The target was the transcription regulator ArsR from Thermotogota, or possibly one domain of it. The site was a mostly helical surface, where an acidic face near the N-terminus lay beside a patch from further along the chain.

Target sequence: MIIIKENIKEHDYYVDIAEFFSAFADPTRLKILHVLLDGEKCVQKISTLLELNQSTCSHQLKLLKQYKLVKARREGKFIRYSLDDEHIEKIIKIGDEHVKGDD

Starting nanobody: QVQLQESGGGLVQAGGSLRLSCAASGFTVEYYRMGWYRQAPGKEREFVAAIYPNGPTYYADSVKGRFTISRDNAKNTVYLQMNSLKPEDTAVYYCAARKFLDESYSYYWGQGTQVTVSS

Residues were numbered sequentially along each chain, without an antibody numbering scheme. The target's acidic face carried D12, D16 and E19, interspersed with the hydrophobic I8, V15 and F20, while the neighboring patch comprised L63, Q66, Y67 and K68. The nanobody met the site with all three CDR loops, and its framework residues Y37, R45 and W109 rested against target I8. Each step made one substitution in the reference, the best design up to that point. All structures were modeled, and every effect on binding was a prediction drawn from them, not a measurement.

Step 1, Y58F in CDR2, was predicted to impair binding. Binder Y58 had lain against target V15 and E19 and hydrogen-bonded to E19. Phenylalanine kept the ring but lacked the hydroxyl, so the missing bond to the carboxylate was a likely cause. The variant could not be placed reliably on the target, which left its contacts uncertain.

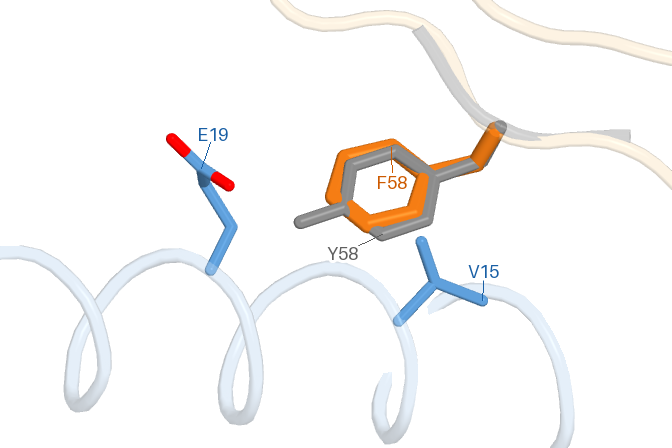
Y58F with target V15 and E19, showing the old side chain in gray, the new one in orange and target residues in blue. In every panel, a dashed line is a polar contact in that particular model; the text follows the consensus of the predictions, so the two can differ.

In step 2, Y108V in CDR3 left predicted binding about the same. Neither tyrosine nor valine touched the target consistently, which probably explained why removing the ring mattered so little. Binder R98 picked up packing against target D12, but the substitution was not retained.

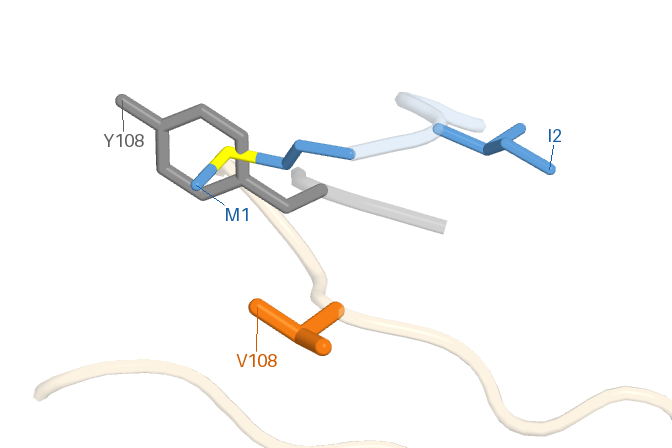
Y108V, shown with target M1 and I2.

Step 3 introduced R98K in CDR3 and was predicted to destabilize the complex. The arginine had formed salt bridges with target D12 and D16, whereas the lysine variant gave no dependable binding geometry. Since both side chains were positive, charge alone seemed insufficient. Arginine's broad guanidinium group may have offered the reach and hydrogen-bonding geometry that these carboxylates needed.

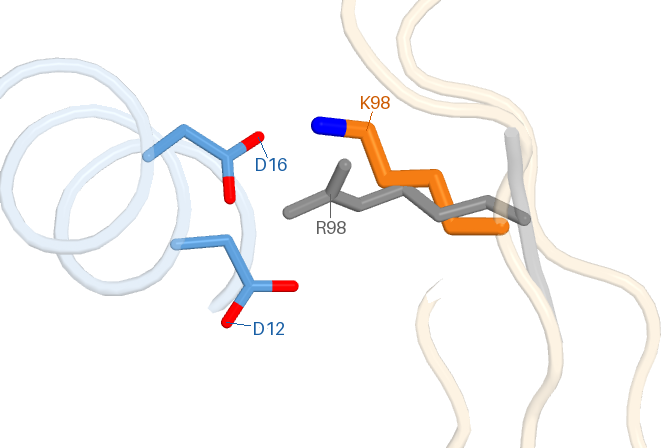
R98K with target D12 and D16, the variant superimposed on the earlier design's pose.

For step 4, P56N in CDR2, the prediction was improved binding. Proline had only rested against target E19, while asparagine kept that contact and added hydrogen bonds to target E19 and S22. Its amide plausibly satisfied polar groups that the proline ring could not. Elsewhere, binder Y107 gained contact with target I4, and binder R98 lost its salt bridge to target D12. The P56N variant became the reference.

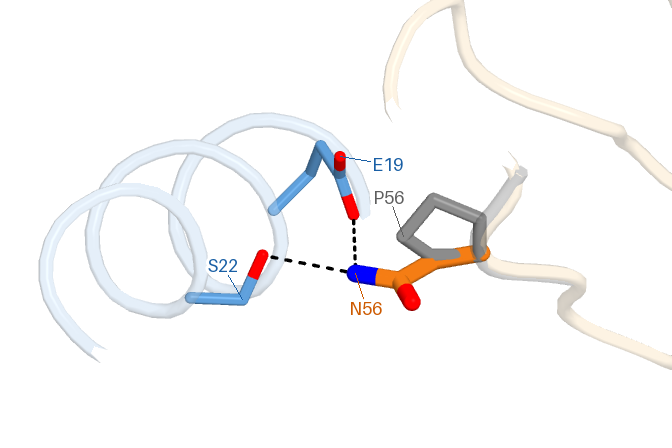
P56N with target E19 and S22, the old binder superimposed on the new pose.

Step 5, S106E in CDR3, made no appreciable difference to predicted stability. Serine had touched target M1, and glutamate found no lasting partner. Binder Y107 meanwhile traded target I4 for I8. The contact at the very start of the target chain appeared dispensable, and the reference kept S106.

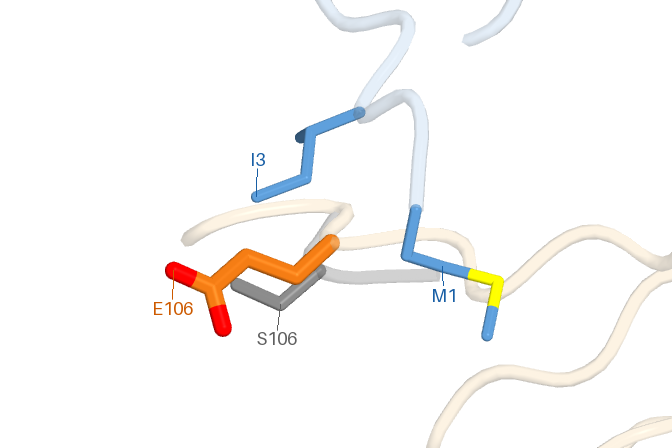
S106E alongside target M1 and I3.

Y52H in CDR2, tried at step 6, was predicted to impair binding severely. Tyrosine had spanned target V15, D16 and E19 and hydrogen-bonded to D16, but histidine touched only E19. The nanobody shifted: its R33 lost the salt bridge to target D16, its N56 lost the bond to target S22, and its Y31 replaced N54 against target L63. The shorter ring apparently could not anchor CDR2 on the acidic helix.

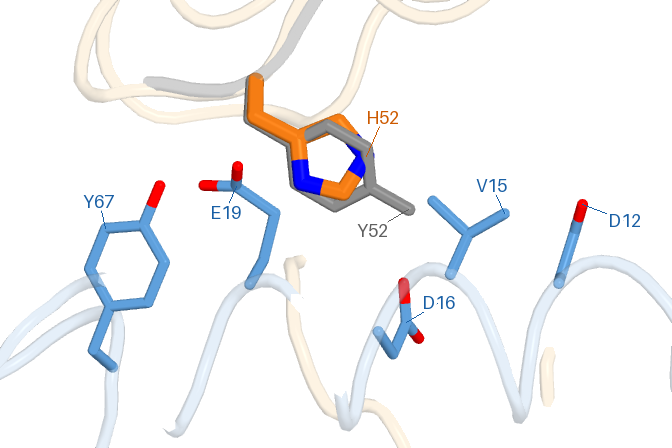
Y52H among target D12, V15, D16, E19 and Y67.

Step 7 tested Y52I, which was predicted to destabilize the complex greatly. No trustworthy pose emerged, so the new contacts could not be assigned. Isoleucine offered a branched hydrocarbon in place of a flat ring and hydroxyl, and the result suggested that hydrophobicity alone could not replace tyrosine's fit along the helix.

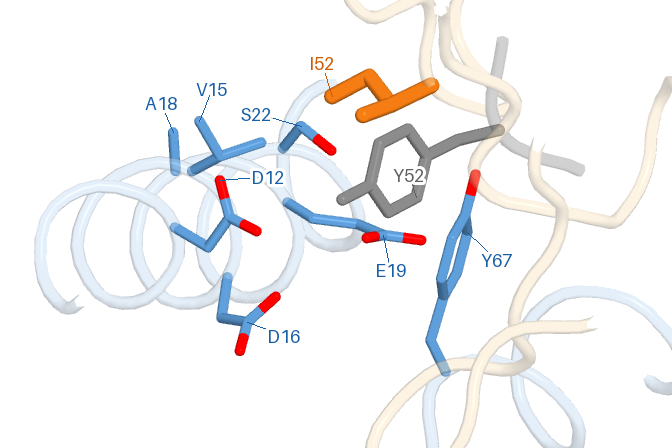
Y52I with target D12, V15, D16, A18, E19, S22 and Y67.

At step 8, R33Y in CDR1 was predicted to impair binding. Arginine had made salt bridges to target D12 and D16, which tyrosine merely grazed. Contacts from binder N54 to target L63 and from binder L101 to target Y67 also disappeared. Removing a positive charge beside two carboxylates was the simplest explanation.

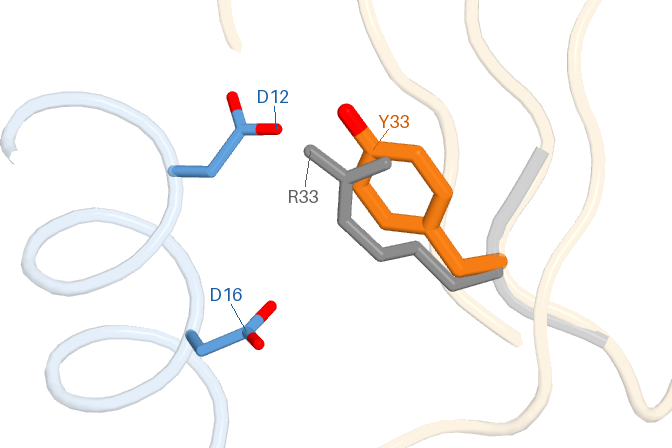
R33Y beside target D12 and D16.

Step 9 made Y31K in CDR1 and was predicted to stabilize the complex. Both residues made a backbone hydrogen bond to target Q66, and the only other difference was that binder Y107 moved from target I4 to I8. These contacts did not explain the gain, and no salt bridge to the lysine appeared. Y31K was carried forward with P56N.

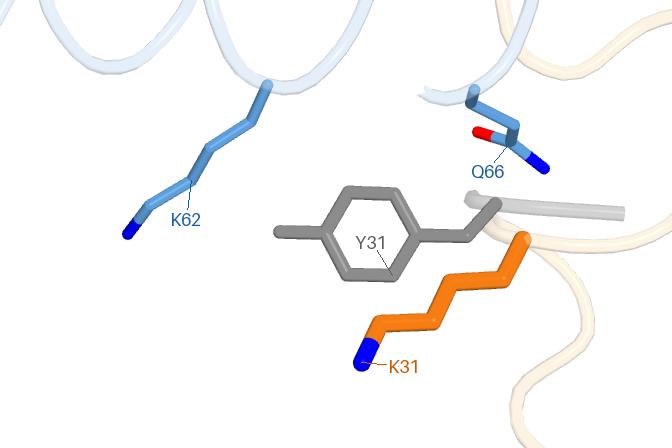
Y31K, shown with target K62 and Q66.

With F100I in CDR3, step 10 was predicted to impair binding. Phenylalanine had joined both parts of the site, touching target D16, E19, F20 and Y67. Isoleucine reached only target Q66 and Y67, and binder N54 and L101 lost their backbone hydrogen bonds to target Y67 and K68. New contacts from binder N54 to target E19 and binder Y105 to target D16 evidently did not compensate. The broad ring seemed necessary to cover this junction.

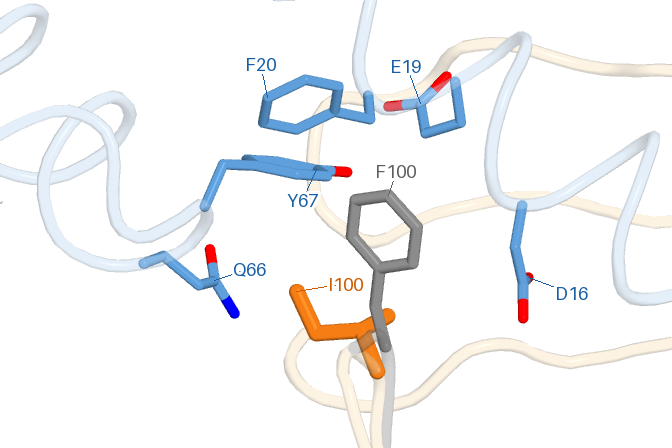
F100I among target D16, E19, F20, Q66 and Y67.

Step 11, K31L, was predicted to leave binding essentially unchanged. The backbone hydrogen bond to target Q66 gave way to a glancing contact, and binder Y107 regained target I4. Because neutral leucine did about as well as lysine, positive charge was unlikely to account for the earlier gain over tyrosine. K31 stayed in the reference.

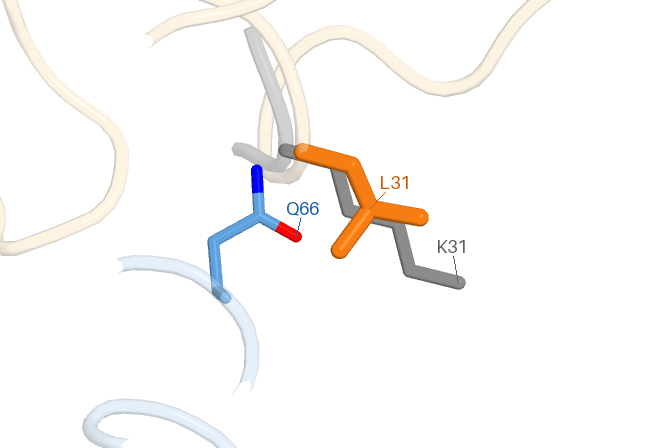
K31L next to target Q66.

In step 12, Y105N in CDR3 had little effect on predicted stability. Tyrosine had leaned on target K9 and hydrogen-bonded to target D16, while asparagine held no persistent contact. The bond may have been redundant, since binder R33, Y52 and R98 also engaged that aspartate. The reference was left as it was.

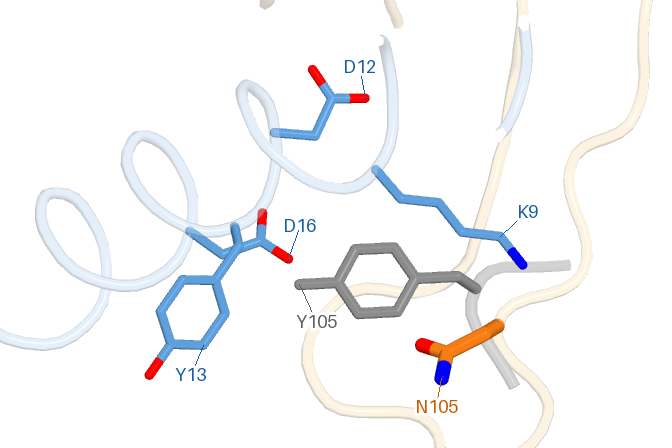
Y105N with target K9, D12, Y13 and D16.

Step 13 introduced N56F, and the complex was predicted to be strongly destabilized. Asparagine had hydrogen-bonded to target E19 and S22, which a phenyl ring could not do. Proline had also lacked those bonds, so the ring's bulk in this polar spot may have added a further penalty. That reading remained tentative because the variant's placement was unreliable.

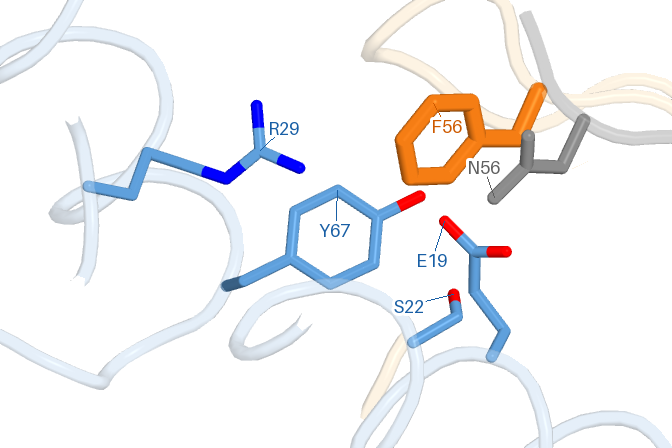
N56F alongside target E19, S22, R29 and Y67.

Y52L, the substitution at step 14, was predicted to impair binding sharply. Leucine touched target E19 but gave up V15 and D16. Binder K31, Y37 and N54 lost interactions with target Q66, D12 and L63, respectively, although N54 gained hydrogen bonds to target E19 and Y67, and binder R33 gained packing on target D12. Together with histidine and isoleucine, leucine pointed to a need for tyrosine's long, hydroxyl-tipped ring, though no variant tested the hydroxyl alone.

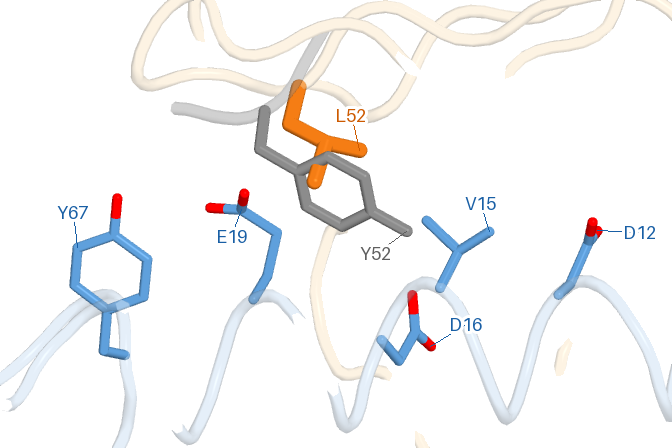
Y52L with target D12, V15, D16, E19 and Y67.

Step 15 placed L101Y in CDR3 and was predicted to destabilize the complex. Both side chains lay against target Y67 and K68, but leucine's backbone hydrogen bond to K68 was replaced by a bond to the backbone of Y67. Binder F100 and Y107 lost target F20 and I8, while binder N54 and Y58 gained contacts with target E19 and A18. The larger residue may have disturbed neighboring CDR3 packing.

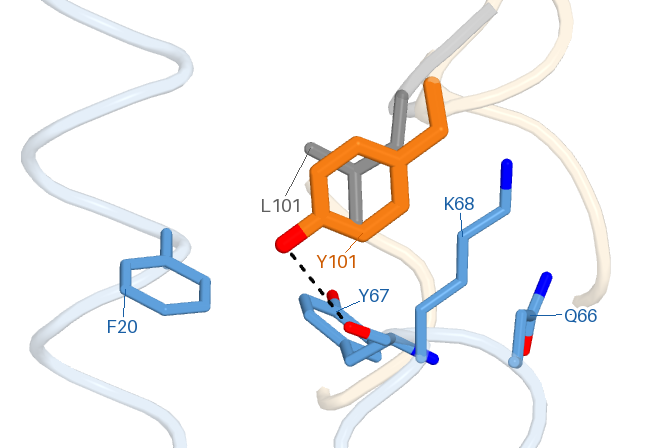
L101Y beside target F20, Q66, Y67 and K68.

At step 16, N54L in CDR2 was predicted to improve binding. Leucine preserved asparagine's contacts with target L63 and Y67, including the backbone hydrogen bond to Y67, and extended to target A23 and R29. These residues offered a largely nonpolar surface, perhaps including the arginine's hydrocarbon stem, that probably suited leucine better than an amide. N54L joined Y31K and P56N in the reference.

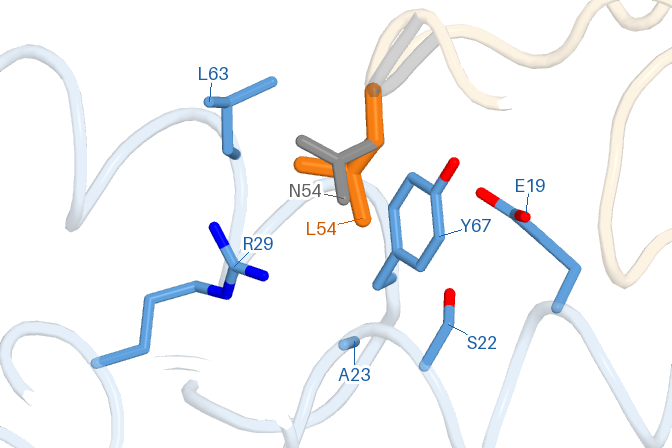
N54L among target E19, S22, A23, R29, L63 and Y67.

Step 17, P53T in CDR2, was predicted to impair binding by a large margin. Proline had nestled against target Q66 and Y67, and threonine exchanged that packing for a hydrogen bond to Y67. Proline may also have held the loop in a shape that positioned binder Y52 and L54, a role that an added hydrogen bond would not replace. P53 was kept.

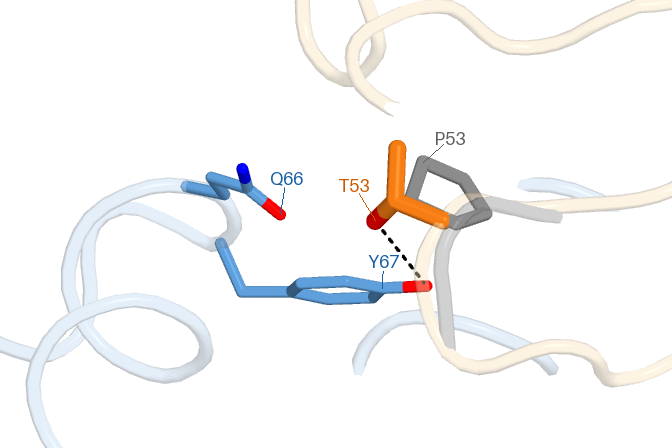
P53T, shown with target Q66 and Y67.

The best design in the series carried Y31K, N54L and P56N. It ranked far above the starting nanobody in predicted binding, with moderate confidence in its modeled interface.

Final sequence: QVQLQESGGGLVQAGGSLRLSCAASGFTVEKYRMGWYRQAPGKEREFVAAIYPLGNTYYADSVKGRFTISRDNAKNTVYLQMNSLKPEDTAVYYCAARKFLDESYSYYWGQGTQVTVSS

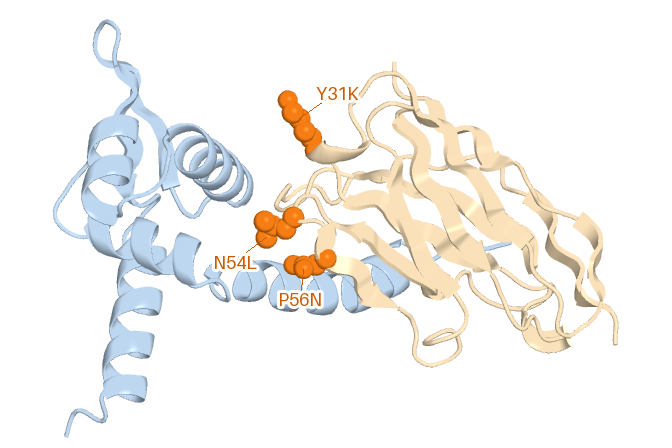
The whole final complex, with the target in pale blue, the binder in pale orange and side chains that differ from the start as orange spheres.

Overall, the predictions favored a binder that met the acidic helix with arginines and hydrogen-bond donors. Binder R33 and R98 supplied the salt bridges, Y52 and Y58 combined ring packing with bonds to target D16 and E19, and the compact amide of binder N56 engaged target E19 and S22. Around target Y67, they favored nonpolar side chains of particular shapes: binder P53, L54 and L101, with F100 bridging the two parts of the site. Binder position 31 did better with lysine than tyrosine and accepted leucine about equally, while positions 105, 106 and 108 tolerated the substitutions tried.

The predictions disfavored shortening binder Y52, replacing P53 with threonine or putting a bulky ring at position 56 most strongly. They also argued against giving up either arginine, removing the Y58 hydroxyl, shrinking F100 or enlarging L101. At the center of this interface, even a substitution that preserved charge or aromatic character could be predicted to impair binding.